A phenylalanine near the C-terminus was the most distinctive residue of the site on the target, a nucleotidyltransferase family protein from Betaproteobacteria. Its ring lay between the first strand and the helix of a 64-residue minibinder, whose fourth strand paired with a separate stretch of the target. All structures and outcomes described here were predicted by computation, and none was measured in an assay.

Target sequence: METAGGIVRALPLLEPVFWVAAGDVYAPGFAFSPDDVARFAASPALAHIWLVANPPHNPGGDFGLSDAGYARNLSAHDDTPRYTFSTIALYKQAFFADCGIPPGNPAGIKAPLAPLLRRGMDNGAVTATLYAGSWVDVGTPARLAELNSGDFSL

Starting binder sequence: MEYFVERVRLKDGRVFELLSFEDPSGEVDFNPIGEDLIVSGRMMFRIARALARRYRERLRALRQ

Backbone model:
């Protein structure tokens, strides 16, 4: 299930503002700060994304960033610098309201997130922060299986 | 730097695997493994607090 499909499936379990971070992403130094949640909740934006410097596998980047802190869906002819979406973001439920997937996604519709983000950027609804810390993929499943696992409930 | 994996069960039935570690500032951070982590701000805070306790407990046990 692509990321947008999974988010819509989870919406009935979520509060009005929520985090998404993709699996197998390693970003040392990133803090999921309650202050960032509070600032975003008070803002008119429907999404806030964290952008990073472009890694070797994505040298062209994904999105622009304005001086005022808005993510930008740049045209192919625009040579303004692009940055790479870290996959770490805050969303409001309303961001997904008109995406064409029923709440809860009972049919398991697969949908990419990037087109929704670009539409939100075009509507001025997406803000961003450029995160200066490292962003790397997590290692292979075999390496992770070597680590001892804990278990707890919340 | 030590890495620990924690399986976290939420009351809503969802289970996440999280890689916990100490960032350069000495704070305990974490990243999801496999499944996307999709949780409310309040739940993210609870996860972060629980993982910090668990990380320190496991680190102490490892160094004994």
């Amino acid at each position: 299930m692509e990321t947008a499909g999974g988010i819509v499936r989870a919406l009935p379990l979520l509060e009005p503002v929520f985090w998404v971070a993709a699996g197998d992403v390693y970003a040392p130094g990133f803090a999921f700060s309650p202050d960032d949640v509070a600032r975003f909740a008070a803002s008119p934006a429907l999404a806030h994304i964290w952008l990073v410097a472009n890694p070797p596998h994505n040298p062209g980047g994904d999105f622009g960033l304005s001086d005022a802190g808005y993510a930008r869906n740049l045209s192919a002819h625009d040579d303004t610098p692009r940055y790479t979406f870290s996959t770490i973001a805050l969303y409001k439920q309303a961001f997904f309201a008109d995406c064409g997937i029923p709440p809860g996604n009972p049919a398991g519709i697969k949908a990419p997130l990037a087109p929704l983000l670009r539409r939100g950027m075009d509507n001025g609804a997406v803000t961003a922060t450029l995160y200066a810390g490292s962003w790397v993929d997590v290692g292979t499943p075999a390496r992770l299986a070597e680590l001892n696992s804990g278990d707890f409930s919340l | 730097m030590e890495y620990f994996v924690e399986r976290v069960r939420l009351k809503d039935g969802r289970v996440f695997e999280l890689l916990s570690f100490e960032d350069p500032s000495g704070e305990v951070d974490f990243n999801p493994i496999g499944e996307d982590l999709i949780v409310s701000g309040r739940m993210m805070f609870r996860i972060a607090r629980a993982l910090a306790r668990r990380y320190r407990e496991r680190l102490r046990a490892l160094r004994q």

Each variant was made from, and compared with, the current lead, which at first was the starting design.

## Variant F21D

Phe21, on the binder's second strand, rested against the target's Tyr26 and Pro28 and was changed to aspartate. The edit was predicted to lower affinity sharply. No reliable pose emerged, but a small, charged side chain was probably a poor substitute for an aromatic ring against two largely nonpolar rings.

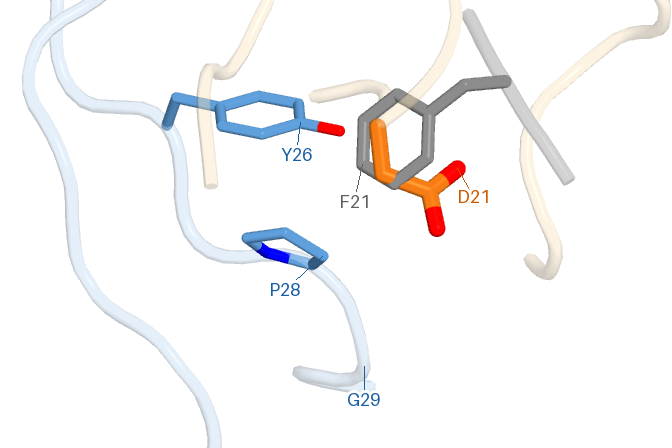
F21D laid onto the earlier pose near target Tyr26, Pro28 and Gly29, with the old side chain gray, the new one orange and target residues blue. Only one of the repeated predictions is pictured each time, with dashes for its possible hydrogen bonds; some don't hold up in repeat predictions, and the text doesn't count them.

## Variant I33L

Leucine replaced Ile33, a binder loop residue in contact with the target's Leu144. In this variant the binder's predicted hold on the target was weaker. Its placement was uncertain. Since the two side chains match in size and are both hydrophobic, shape was the likely cause, perhaps the loss of a branch next to the backbone.

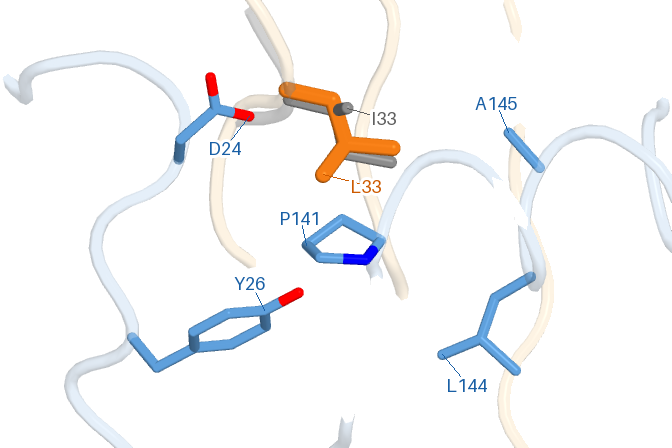
I33L with target Asp24, Tyr26, Pro141, Leu144 and Ala145.

## Variant L37E

Leu37, on the binder's fourth strand, shared a backbone hydrogen bond with the target's Ala21. With glutamate in its place, computed binding fell far below that of the current lead, and the complex could not be modelled with confidence. Glutamate can make the same backbone bond, so the cost presumably came from putting a charge where a nonpolar side chain had sheltered the paired strands.

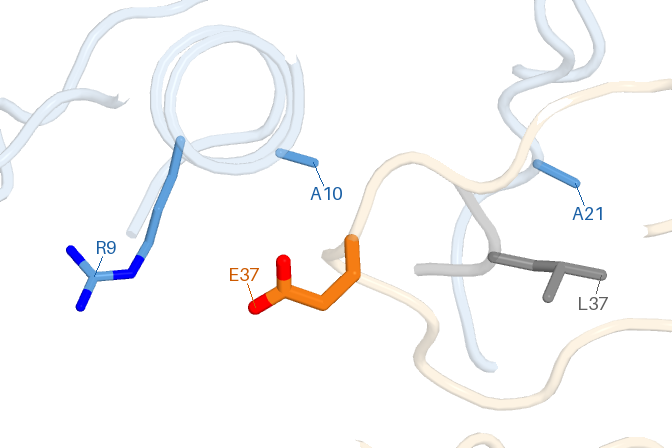
L37E laid onto the earlier pose, beside target Arg9, Ala10 and Ala21.

## Variant D36F

The binder's loop residue Asp36 touched the target's Ala22 and hydrogen-bonded to the backbone of its Gly23. When D36F was introduced, the predicted complex was much weaker. The new contacts remained unresolved, but a phenyl ring cannot make that hydrogen bond and may also have been too bulky so close to the target's main chain.

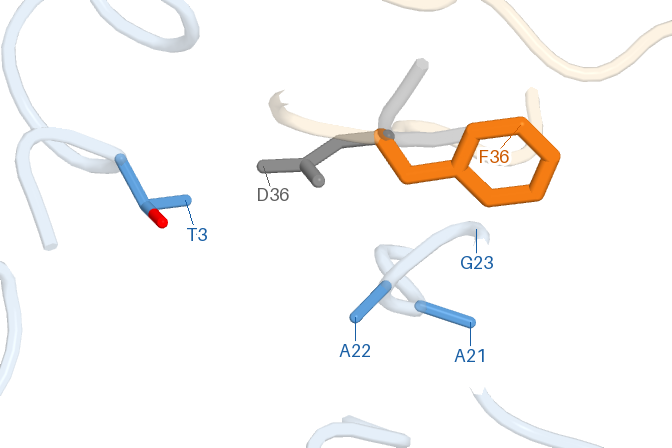
D36F with target Thr3, Ala21, Ala22 and Gly23.

## Variant R14F

Arg14, on the binder's second strand, lay against the target's Leu13 and was exchanged for phenylalanine. The computed verdict was a large loss, with no dependable pose. Although a leucine neighbour might seem to invite a hydrophobic ring, the position may have needed arginine's flexible stem and a charged tip able to remain in water.

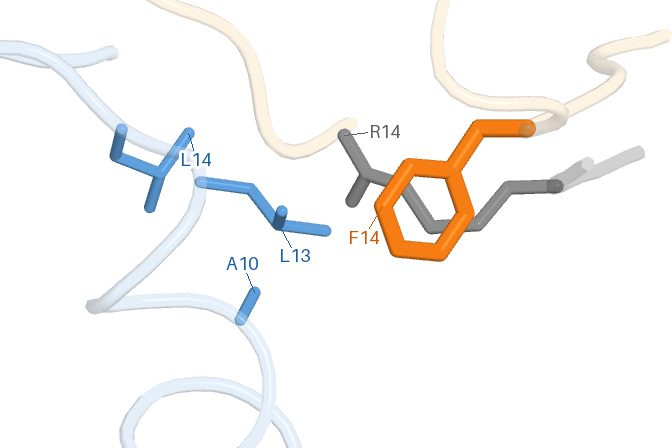
R14F beside target Ala10, Leu13 and Leu14.

## Variant E6L

Leucine was substituted for Glu6, which met the target's Gly150 and Phe152 from the binder's first strand. After this edit, the binder was expected to have far less affinity than the current lead. It could not be placed securely. Proximity to Phe152 apparently did not make this a hydrophobic position, and glutamate's reach, charge or both may have mattered.

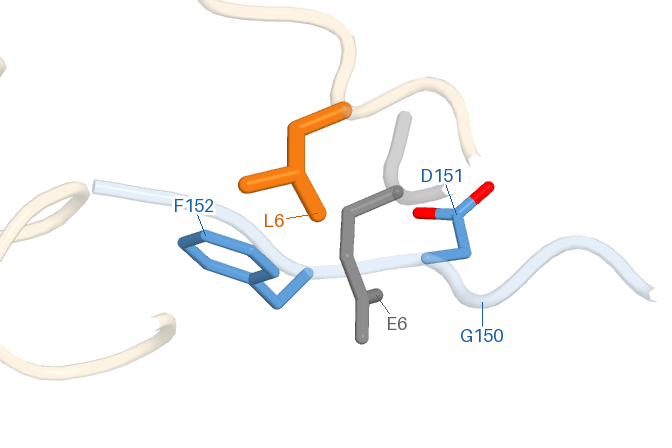
E6L laid onto the earlier pose, with target Gly150, Asp151 and Phe152.

## Variant D23I

Asp23, on the binder's second strand, only grazed the target's Gly29 and was changed to isoleucine. The edit was predicted to enhance affinity greatly, and it was carried forward in the new lead.

Ile23 settled against the target's Pro28 and Gly29, while the binder's Arg46 lost contact with target Leu154. A nonpolar side chain probably suited the proline ring better than a carboxylate, which is costly to withdraw from water. Isoleucine also favors strand conformations and may have steadied this part of the binder.

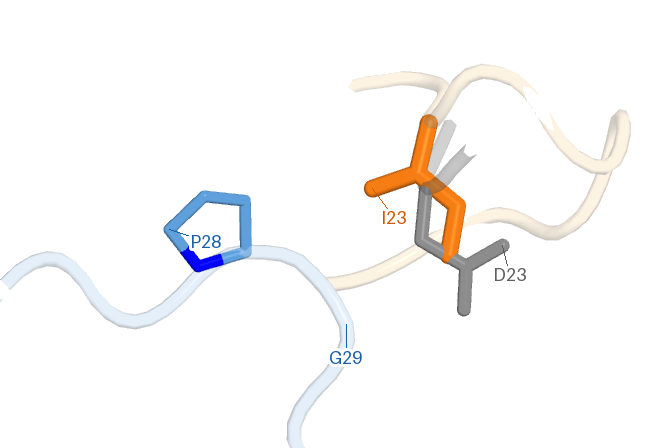
D23I beside target Pro28 and Gly29.

## Variant P32Y

Tyrosine replaced Pro32 of the binder's third strand, which contacted the target's Ala21 and Gly23 and shared a backbone hydrogen bond with its Asp24. The binder's modelled hold on the target was much weaker. No trustworthy pose was obtained. The large ring may have crowded a close approach to the target, and proline's restraint on the backbone was also removed.

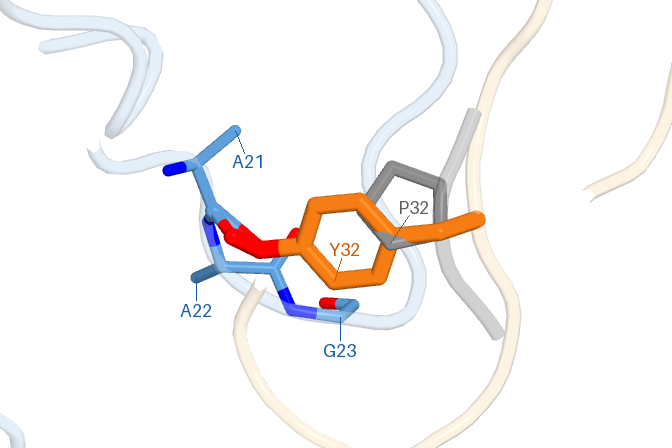
P32Y with target Ala21, Ala22 and Gly23.

## Variant E6D

The binder's Glu6, still touching the target's Gly150 and Phe152, was shortened to aspartate. The result for predicted binding was a loss relative to the current lead.

Asp6 kept only the Phe152 contact. Elsewhere, binder Val5 and Arg54 gained hydrogen bonds to the backbones of target Asn148 and Asp151, respectively, while binder Leu10 parted from target Leu154. Together with E6L, this suggested that the position needed both length and polarity, and that negative charge alone was insufficient.

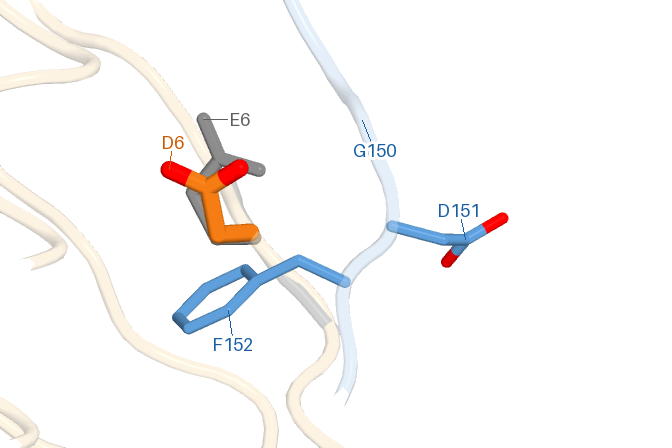
E6D alongside target Gly150, Asp151 and Phe152.

## Variant R7Y

Arg7, on the binder's first strand, paired through its backbone with the target's Gly150 and Phe152 and formed a salt bridge with Asp151 between them. When tyrosine was introduced, the computed complex was far weaker, and its geometry was uncertain. Removing the positive charge beside the aspartate was a plausible cause, possibly compounded by the rigid ring.

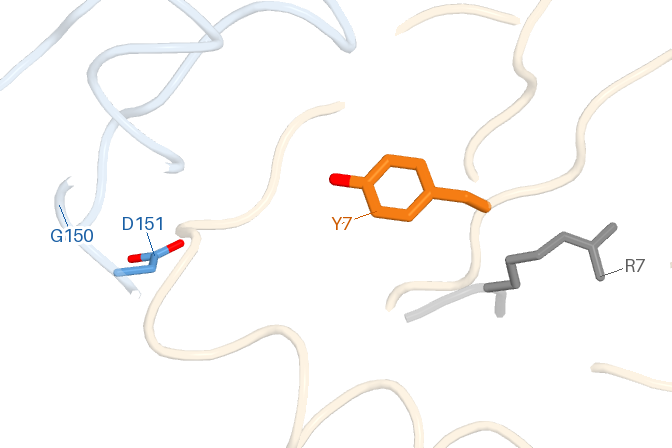
R7Y beside target Gly150 and Asp151.

## Variant I38M

Methionine took the place of Ile38, which reached from the binder's fourth strand into a hydrophobic patch formed by the target's Ile7, Leu14, Phe18 and Val20. The prediction was a large loss.

Met38 retained three of those partners and reached target Gly6, but no longer touched Phe18. Hydrophobicity alone seemed insufficient: compact, branched isoleucine probably fitted the patch and supported the strand better than a long, flexible chain.

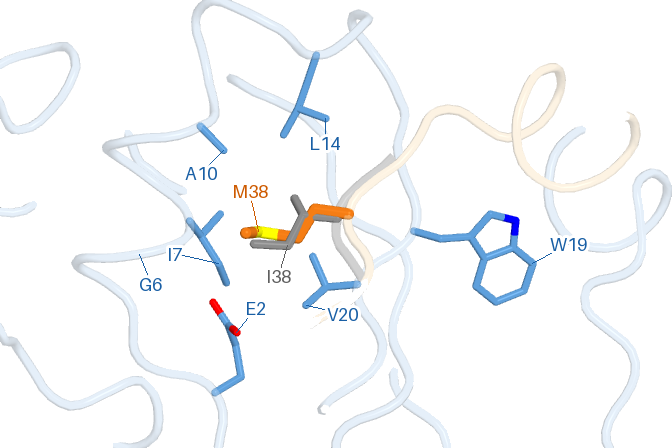
I38M among target residues including Gly6, Ile7, Leu14 and Val20.

## Variant R9I

The binder's Arg9, on the first strand, formed a salt bridge with target Asp151, touched Ser153 and made backbone hydrogen bonds with Phe152 and Leu154. After its replacement by isoleucine, expected affinity was far below that of the current lead. No reliable pose showed why. The edit removed the charge, but it also put a branched, nonpolar group in polar surroundings, which may have been unfavorable in itself.

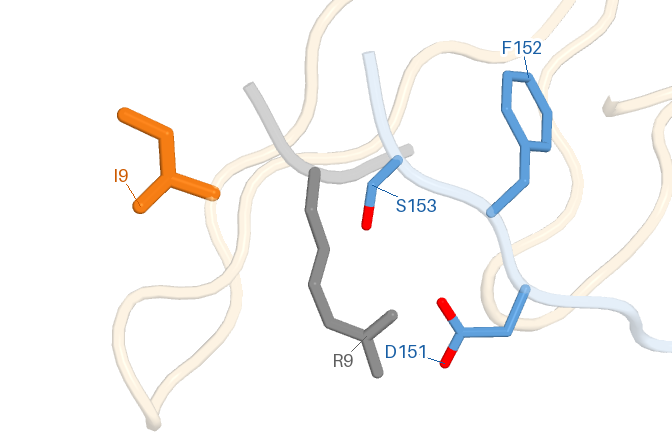
R9I laid onto the earlier pose, near target Asp151, Phe152 and Ser153.

## Variant D29R

Asp29, on the binder's third strand, hydrogen-bonded to the backbone of the target's Gly29 and was changed to arginine. The edit was predicted to enhance affinity, and it joined D23I in the current lead.

Arg29 kept a hydrogen bond to that backbone and also lay against target Gly29 and Ala31, suggesting that the longer side chain covered the loop better. The wider interface shifted too. Binder Tyr3 gained contact with target Leu144 and Leu147, and binder Asn31 with target Ala27. Meanwhile binder Phe21 left target Tyr26, and binder Pro32 and Gly34 lost their hydrogen bonds to target Asp24. The benefit may therefore not have been wholly local.

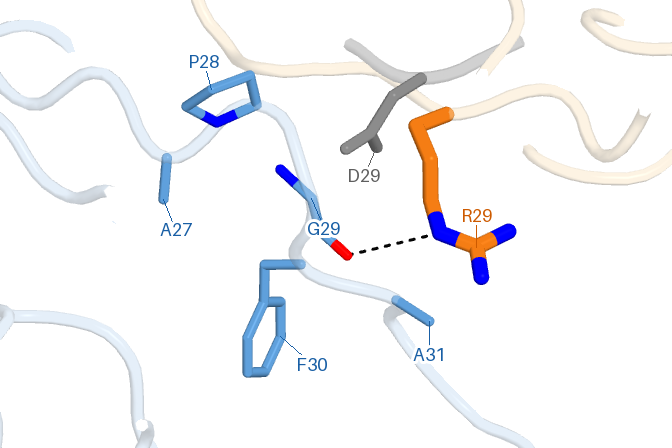
D29R along the target loop from Ala27 to Ala31.

## Variant R9Q

Glutamine replaced the binder's Arg9, which in the current lead touched target Ser153 and paired with the backbones of Phe152 and Leu154, but no longer bridged to Asp151. The binder's predicted hold was essentially unchanged, and the edit was not kept. Gln9 reproduced these contacts, implying that a neutral polar residue sufficed in this background.

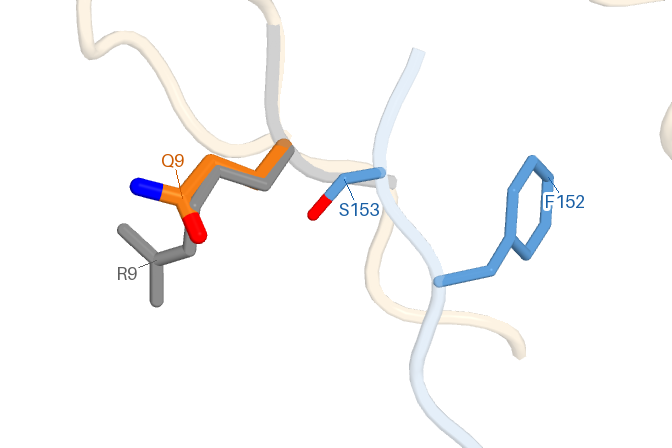
R9Q with target Phe152 and Ser153.

## Variant R9S

The same binder arginine, lying along target Phe152, Ser153 and Leu154, was cut back to serine. Computed binding was on a par with the current lead, which stayed in place.

Ser9 preserved the backbone bonds and the Ser153 contact, so length appeared dispensable. Polarity may have separated serine and glutamine from isoleucine, although R9I was made in an earlier lead that still had the salt bridge.

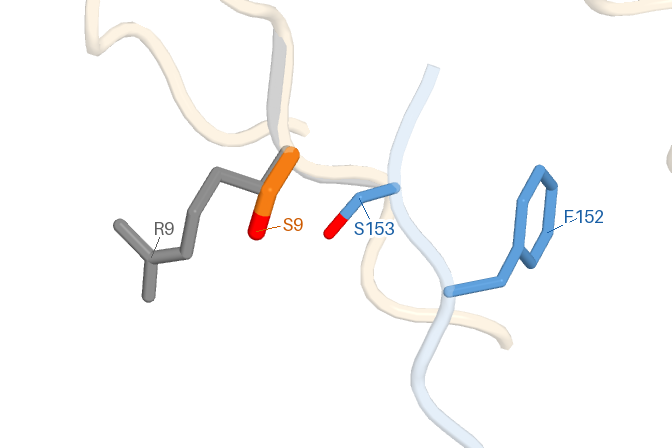
R9S beside target Phe152 and Ser153.

## Variant I33V

The binder's Ile33 now only brushed the target's Gly23 and Thr140. When valine was introduced, the modelled complex was about as tight as before, and isoleucine was retained.

Val33 made similarly faint contacts, extending to target Ala145, while binder Lys11 lost touch with target Leu154. Valine shares isoleucine's branch next to the backbone and leucine does not, so that shape may have mattered more than direct packing, though I33L was tested in a different lead.

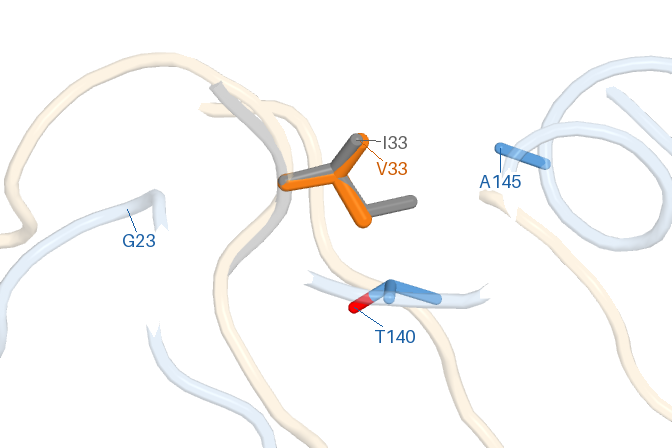
I33V with target Gly23, Thr140 and Ala145.

## Variant R42Y

Arg42, near the start of the binder's helix, lay against the target's Glu15 in a salt bridge and was exchanged for tyrosine. The computed verdict was neutral, leaving the current lead as it was. Tyr42 scarcely reached Glu15. The lost bridge apparently contributed little, as is common for charge pairs that compete with water.

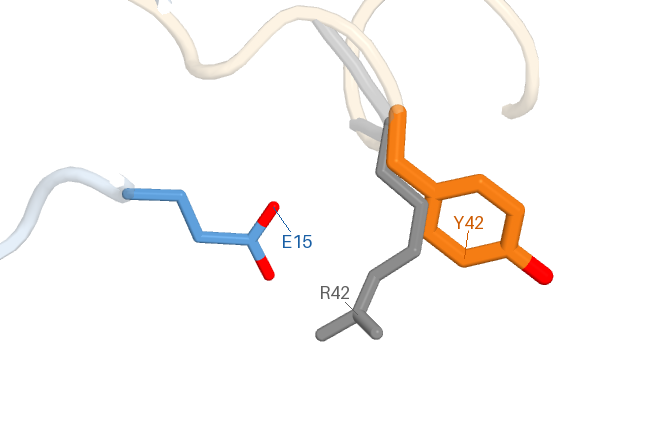
R42Y beside target Glu15.

## Variant K11Y

Lys11, in the loop following the binder's first strand, contacted the target's terminal Leu154. After K11Y, the binder was expected to have about the same affinity as the current lead, and the edit was not adopted.

Tyr11 had no persistent target contact. Binder Phe4, Val5 and Leu19 gained contacts with target Asn148, Ala145 and Thr140, respectively, while binder Tyr3, Val5 and Leu10 lost theirs with target Leu147, Ser149 and Leu154. These changes may have roughly cancelled.

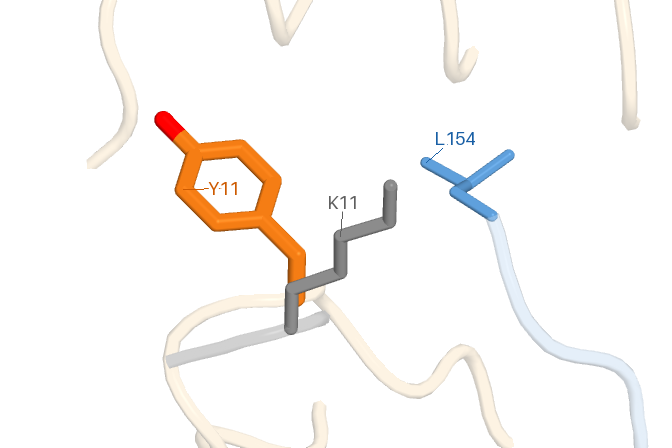
K11Y near target Leu154.

## Variant P32L

The binder's Pro32, still resting on the target's Ala21 and Gly23, was changed to leucine. The edit was predicted to lower affinity severely, and no convincing pose was found. With aliphatic and aromatic replacements both faring badly, proline's compactness or its constrained backbone seemed the likely requirement.

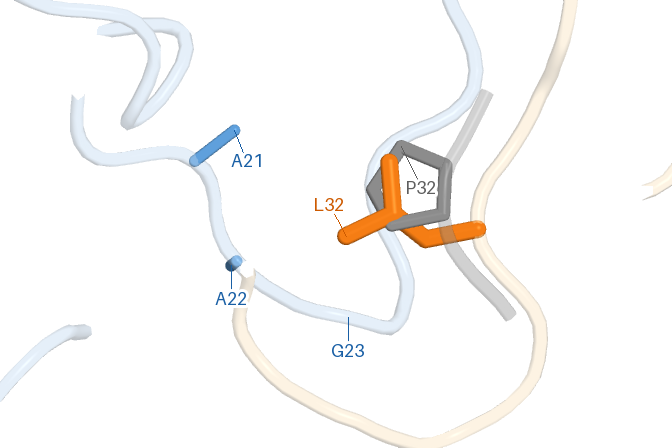
P32L with target Ala21, Ala22 and Gly23.

## What the predictions favored

The best design carried D23I and D29R and was predicted to bind far better than the starting design, with a confidently modelled interface.

Final binder sequence: MEYFVERVRLKDGRVFELLSFEIPSGEVRFNPIGEDLIVSGRMMFRIARALARRYRERLRALRQ

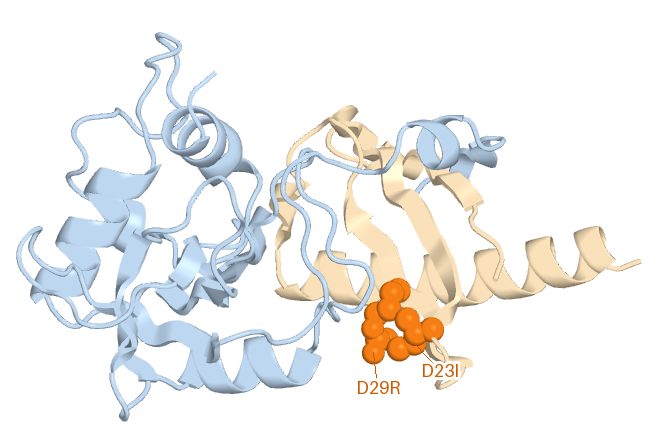
The whole final complex, with the target pale blue, the binder pale orange and the changed side chains, Ile23 and Arg29, as orange spheres.

The predictions favored a binder that paired its first strand with the target's Gly150 to Leu154 and its fourth strand with the target's Trp19 to Ala21, while its helix covered target Phe152 and Leu154. On the fourth strand, they preferred nonpolar Leu37 and branched Ile38. On the first, they preferred the long, charged side chains of Glu6 and Arg7.

Both improvements came from replacing binder aspartates beside the target's Pro28 and Gly29. That loop was best served by an aromatic residue at binder position 21, arginine at 29 and isoleucine at 23, although Ile23 was not among the main contacts in the final model. Elsewhere on the binder, the predictions favored compact Pro32, isoleucine or valine at 33, hydrogen-bonding Asp36 and flexible Arg14. Position 9 accepted smaller polar residues, and positions 11 and 42 tolerated tyrosine without benefit.

The changes to avoid, by these predictions, were acidic residues at binder positions 21, 23, 29 and 37, aromatic rings at 7, 14, 32 and 36, leucine at 6 and 32, and isoleucine at 9. Even the conservative edits E6D, I33L and I38M lowered predicted binding, suggesting that this target selected for side-chain length and branching as well as chemical class.